Engineer: A tryptophan on one of the target's helices marks this site. The target is a NIPSNAP protein from Halobacteria, and the design is a 63-residue minibinder.

Target: MTTHERYVYEVTYDVVDPHREEYETWLPETTEQWILTPTVAGFSSEQSVTDESPEMRLRLEFETLADWLVFVESDPFTHRLEQLQDMTDTLTTHLWKPTAISLNPTADGGVSMAAHTSGVHDD

Starting binder: SLEFPPPAELDAIFKAALEQLLAAGDRARARRIVAVYRSWLRQGKVDGSVARYVDRVKAELDQ

How do they meet?

Analyst: That tryptophan is target Trp68, which lies against binder Pro5, Leu10 and Ile13. The binder's opening loop reaches a target strand at Thr93, while its first two helices cover the target from Leu65 to Glu73. All structures and binding effects here are computed rather than measured. Each mutant is made from and compared with the template, the best design so far.

Engineer: Is Phe14Met likely to reinforce the interaction?

Analyst: No, it is predicted to undermine it. Phe14, in the binder's first helix, rests against target Leu69. Methionine yields no reliable model of the complex, but a flexible chain may cover that leucine less well than a broad ring.

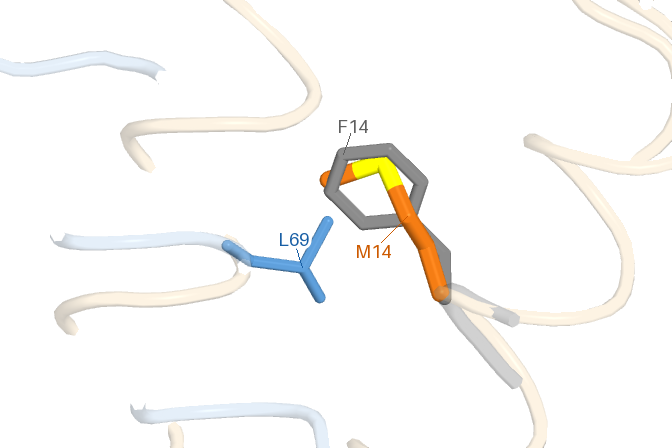
Phe14Met beside target Leu69, with the old side chain in gray, the new one in orange and target residues in blue. These views use one predicted model apiece and draw its polar contacts as dashes; the text follows the consensus of the predictions, so the two can differ.

Engineer: Is Phe4Arg worth making?

Analyst: Probably not; binding is predicted to fall. Phe4, in the binder's opening loop, nestles against target Val72 and Phe77. The mutant cannot be placed with confidence, and those nonpolar neighbours would presumably suit a charged group poorly.

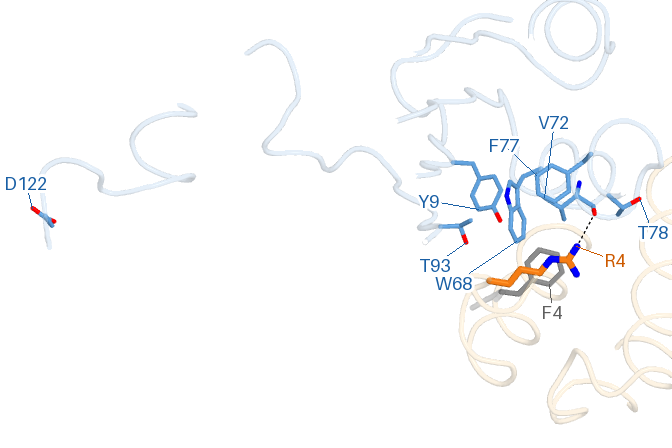
Phe4Arg among target residues including Trp68, Val72 and Phe77.

Engineer: Is Glu3Asn a tighter or looser binder than the template?

Analyst: Neither; predicted affinity is about equal. This loop position keeps its backbone hydrogen bond to target Thr93, adds one to Tyr9 and touches Leu81, while binder Phe4 loses target Phe77. The gains and the loss may offset each other. The template stands.

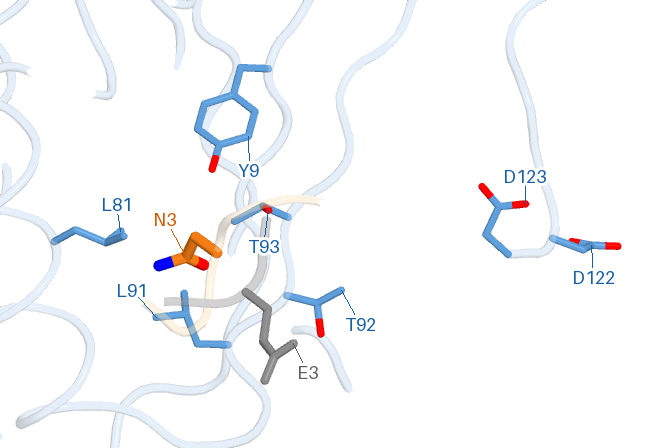
Glu3Asn with target residues including Tyr9, Leu81 and Thr93.

Engineer: Tell me whether Ser1Ile/Leu21Val leaves binding better or worse.

Analyst: Worse, by prediction. Ser1, at the binder's tip, only grazes target Gln85, and Leu21 in the first helix meets target Ala66. The shorter valine might fail to reach that alanine, but the mutant has no dependable placement, and neither change can be blamed alone.

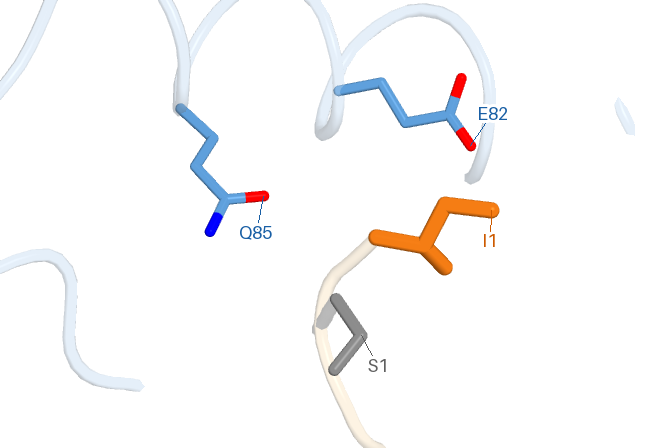
Ser1Ile near target Glu82 and Gln85.

Engineer: How does Phe14Leu/Arg29Phe change affinity?

Analyst: It is predicted to lower it sharply. The changes remove the ring against target Leu69 and the second-helix arginine that forms a salt bridge with target Asp67. No trustworthy bound arrangement emerges, so the new contacts are unknown, and the cost could come from either change or both.

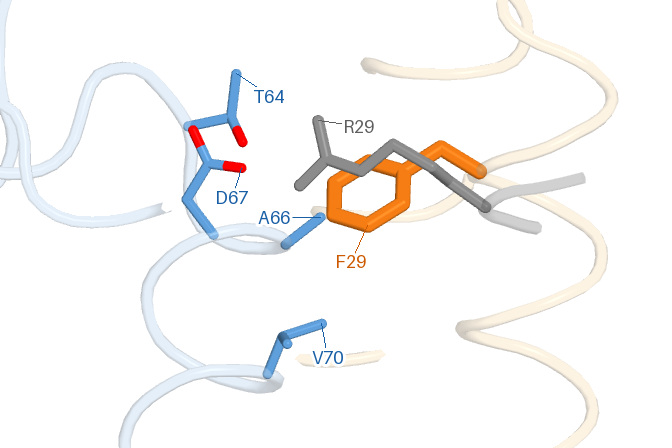
Arg29Phe with target Thr64, Ala66, Asp67 and Val70.

Engineer: Should Arg32Lys keep, gain or lose binding?

Analyst: It is expected to keep it. Arg32, in the binder's second helix, leans on target Val70, whereas lysine keeps the positive charge but only brushes that valine. This particular contact seems to matter little, and Arg32 stays.

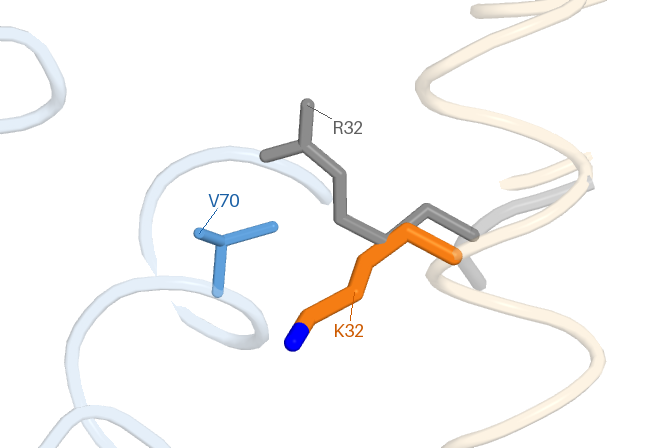
Arg32Lys beside target Val70.

Engineer: Is Val36Ile likely to strengthen the interaction?

Analyst: Yes, a large gain is predicted. Val36, in the binder's second helix, contacts target Glu73. Isoleucine holds that contact and also reaches Val70. Its extra carbon plausibly fills a gap against the target helix while preserving valine's branched shape. This mutant becomes the template.

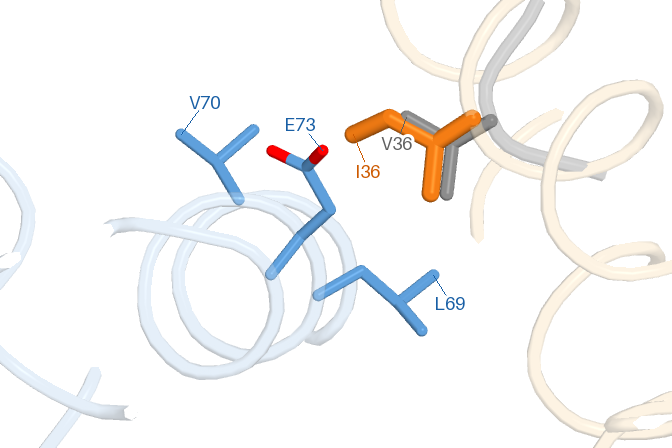
Val36Ile with target Leu69, Val70 and Glu73.

Engineer: What about Phe14Val for the binder? Worth it?

Analyst: Probably not; predicted binding falls steeply. Valine still touches target Leu69, but the binder shifts. Its Trp40 now meets Leu69 too, while its Glu3 loses the backbone bond to Thr93 and its Ala17 parts from Ala66. The bulky ring may be what seats the binder so that those other contacts can form.

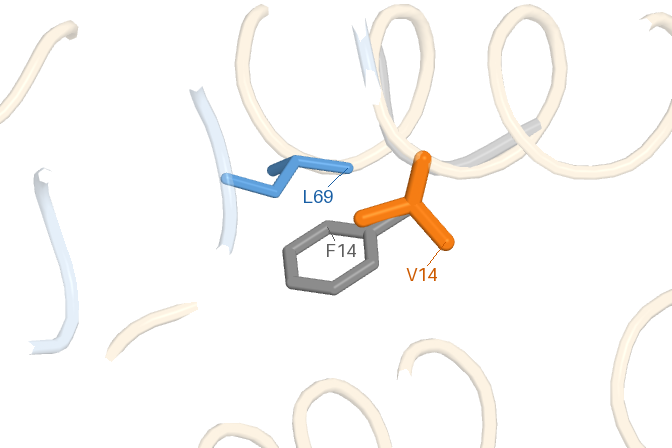
Phe14Val beside target Leu69, with the old binder overlaid on the new pose.

Engineer: Relative to the template, is Arg29Met tighter or looser?

Analyst: Tighter, as modelled. The binder gives up its salt bridge to target Asp67, and methionine only skims Ala66 and Val70. These contacts do not readily explain the gain, though an exposed salt bridge can be worth little in water. Arg29Met joins Val36Ile in the template.

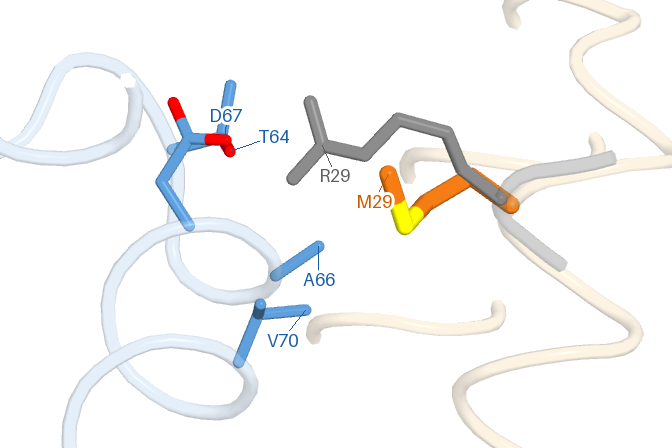
Arg29Met with target Thr64, Ala66, Asp67 and Val70.

Engineer: Tell me whether Gln20Met/Trp40His binds better or worse.

Analyst: Far worse, by prediction. Gln20, in the binder's first helix, hydrogen-bonds to target Tyr7, which methionine merely grazes. Trp40, in the second helix, covers target Val72 and Glu73, while the smaller histidine hardly reaches Glu73. Losing either the polar bond or the broad ring could be responsible.

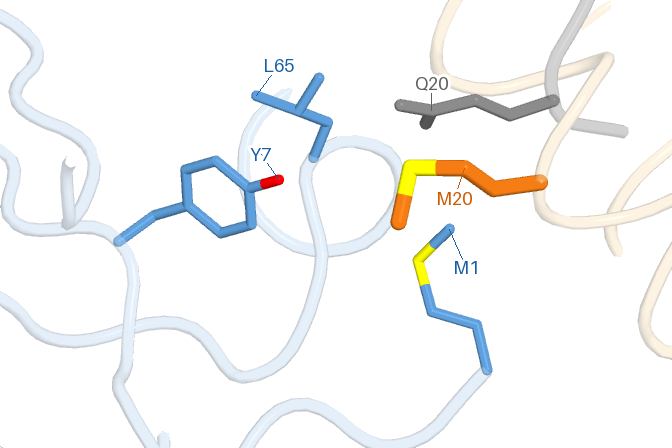
Gln20Met with target Met1, Tyr7 and Leu65.

Engineer: What does Glu3Trp do to affinity?

Analyst: Computed affinity is about unchanged. The binder backbone bonds to target Tyr9 as well as Thr93, and the new ring spreads over Phe77, Leu81, Glu82 and Gln85. As with asparagine, added contact brings no clear benefit, suggesting that this position works mainly through its backbone. The change is not kept.

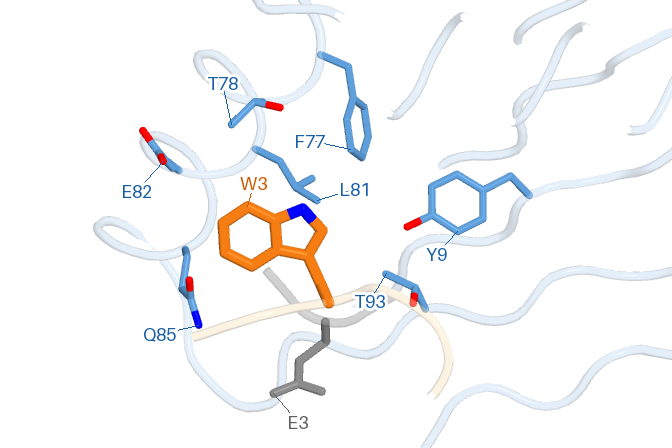
Glu3Trp with target residues including Phe77, Leu81, Glu82 and Gln85.

Engineer: Is Phe4Tyr expected to keep, gain or lose binding?

Analyst: It is expected to keep it. In this template, binder Phe4 rests on target Val72. Tyrosine does too, adding a hydrogen bond to that residue's backbone and contact with Phe77. The bond may only repay the cost of taking the hydroxyl out of water. The template stands.

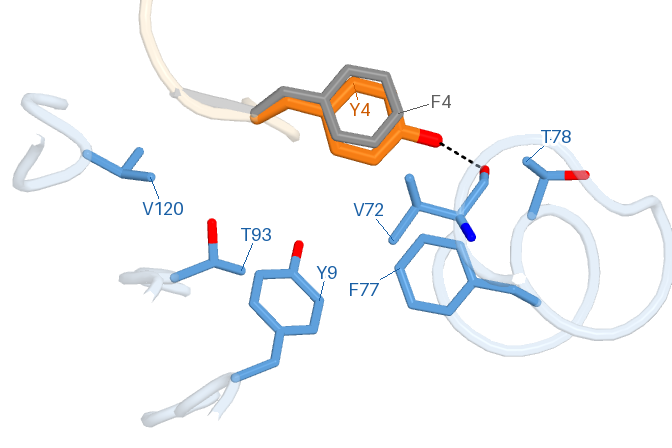
Phe4Tyr near target Tyr9, Val72 and Phe77, with the old binder overlaid on the new pose.

Engineer: Would Leu2Ile reinforce the interaction?

Analyst: No, modelled binding stays much as it is. Leu2, in the binder's loop, lightly touches target Leu81, Glu82 and Gln85. Isoleucine settles against Leu81 and makes a backbone hydrogen bond to Gln85. These similar nonpolar side chains appear interchangeable here, and leucine stays.

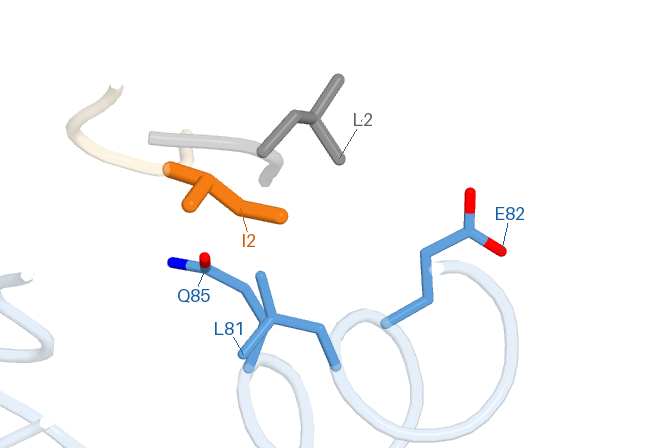
Leu2Ile with target Leu81, Glu82 and Gln85.

Engineer: Is Ser1Asn worthwhile?

Analyst: Not for binding; no change is expected. Serine at the binder's tip skims target Gln85, and asparagine skims Gln85 and Leu91. Neither polar side chain seems engaged enough to matter, so serine remains.

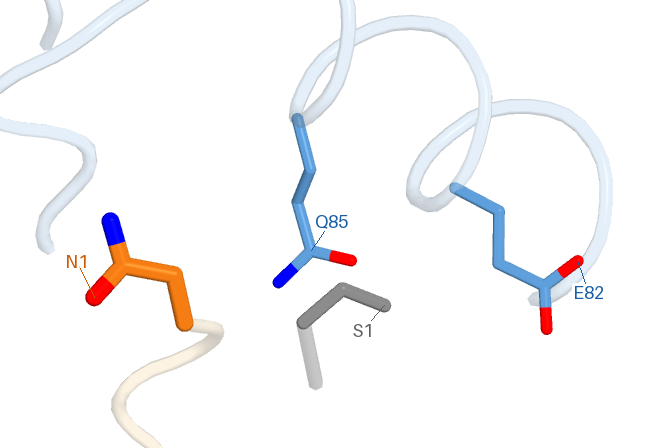
Ser1Asn near target Glu82 and Gln85.

Engineer: Does Leu21Ile make a tighter or looser binder?

Analyst: Neither; predicted affinity roughly matches the template's. Either side chain sits against target Ala66, which suggests both have enough reach. Binder Met29 also closes onto target Ala66 and Val70, without evident benefit. Leu21 is retained.

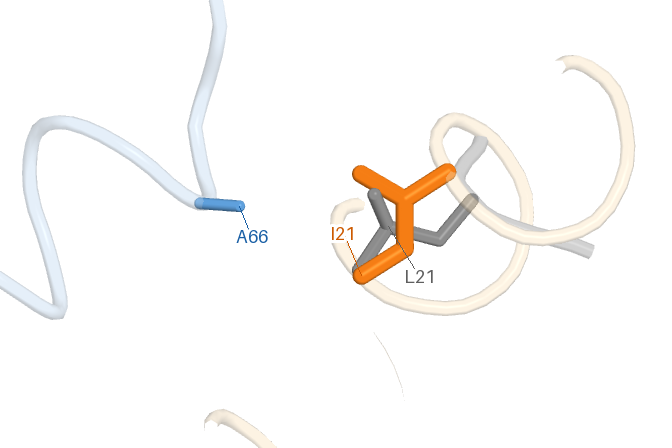
Leu21Ile beside target Ala66.

Engineer: Tell me whether Glu3Gly/Phe4Leu leaves binding better or worse.

Analyst: Better, according to the prediction. Binder Gly3 keeps the backbone bond to target Thr93 and adds one to Tyr9, while Leu4 holds Val72 and gains Trp68. Glycine's flexibility may help leucine settle against the tryptophan, but neither change appears alone, so neither takes the credit. The Tyr9 bond is probably insufficient by itself, since asparagine and tryptophan at position 3 also allow it. Both changes enter the template.

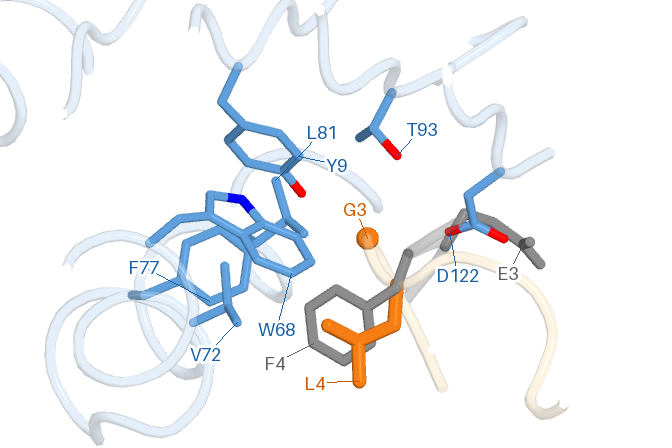
Glu3Gly/Phe4Leu with target residues including Tyr9, Trp68, Val72 and Thr93.

Engineer: How does Glu9Tyr/Ile33His affect affinity?

Analyst: It is predicted to lower it greatly. Position 9, in the binder's first helix, has no lasting target contact with either residue. In the second helix, Ile33 lies against target Ala66 and Leu69; histidine keeps both and hydrogen-bonds to the Ala66 backbone. Binder Ala17 gains Ala66, but binder Ile36 loses Val70. A polar ring may fit this nonpolar patch badly and disturb its neighbour, although an effect of Glu9Tyr cannot be excluded.

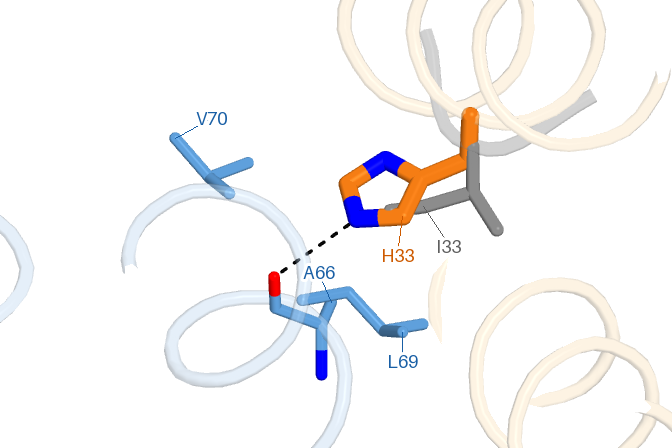
Ile33His with target Ala66, Leu69 and Val70.

Engineer: Which design is best overall?

Analyst: The one carrying Glu3Gly/Phe4Leu/Arg29Met/Val36Ile. It is predicted to bind far better than the start, and its interface is modelled with confidence.

Final binder: SLGLPPPAELDAIFKAALEQLLAAGDRAMARRIVAIYRSWLRQGKVDGSVARYVDRVKAELDQ

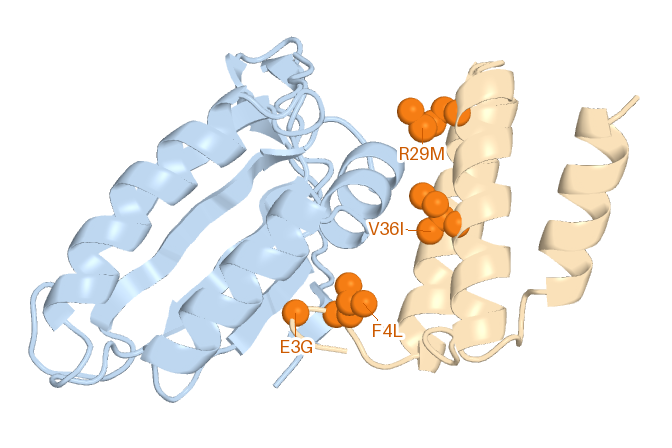
The whole final complex, with the target in pale blue, the binder in pale orange and the side chains that differ from the start as orange spheres.

Engineer: What does this target want from a binder?

Analyst: The predictions favor well-fitted nonpolar side chains along the target helix bearing Trp68. On the binder, that means phenylalanine at 14 against Leu69, isoleucine at 36 reaching Val70 and Glu73, and probably isoleucine at 33 over Ala66 and Leu69. Methionine is preferred to arginine at 29, despite the lost salt bridge.

In the binder's loop, they favor glycine at 3 paired with leucine at 4, so that the backbone bonds to target Tyr9 and Thr93 while the leucine joins Pro5, Leu10 and Ile13 around Trp68. Binder Gln20, bonded to Tyr7, and Trp40, lying on Glu73, look worth keeping, though the evidence covers them only as a pair. Positions 1, 2, 21 and 32 each accept a similar residue.

The predictions argue against smaller side chains at binder position 14 and arginine at 4, and, less certainly, against histidine at 33 or 40 and valine at 21. They give no reason to add contacts for their own sake, since several mutants touch more of the target with no expected gain in binding.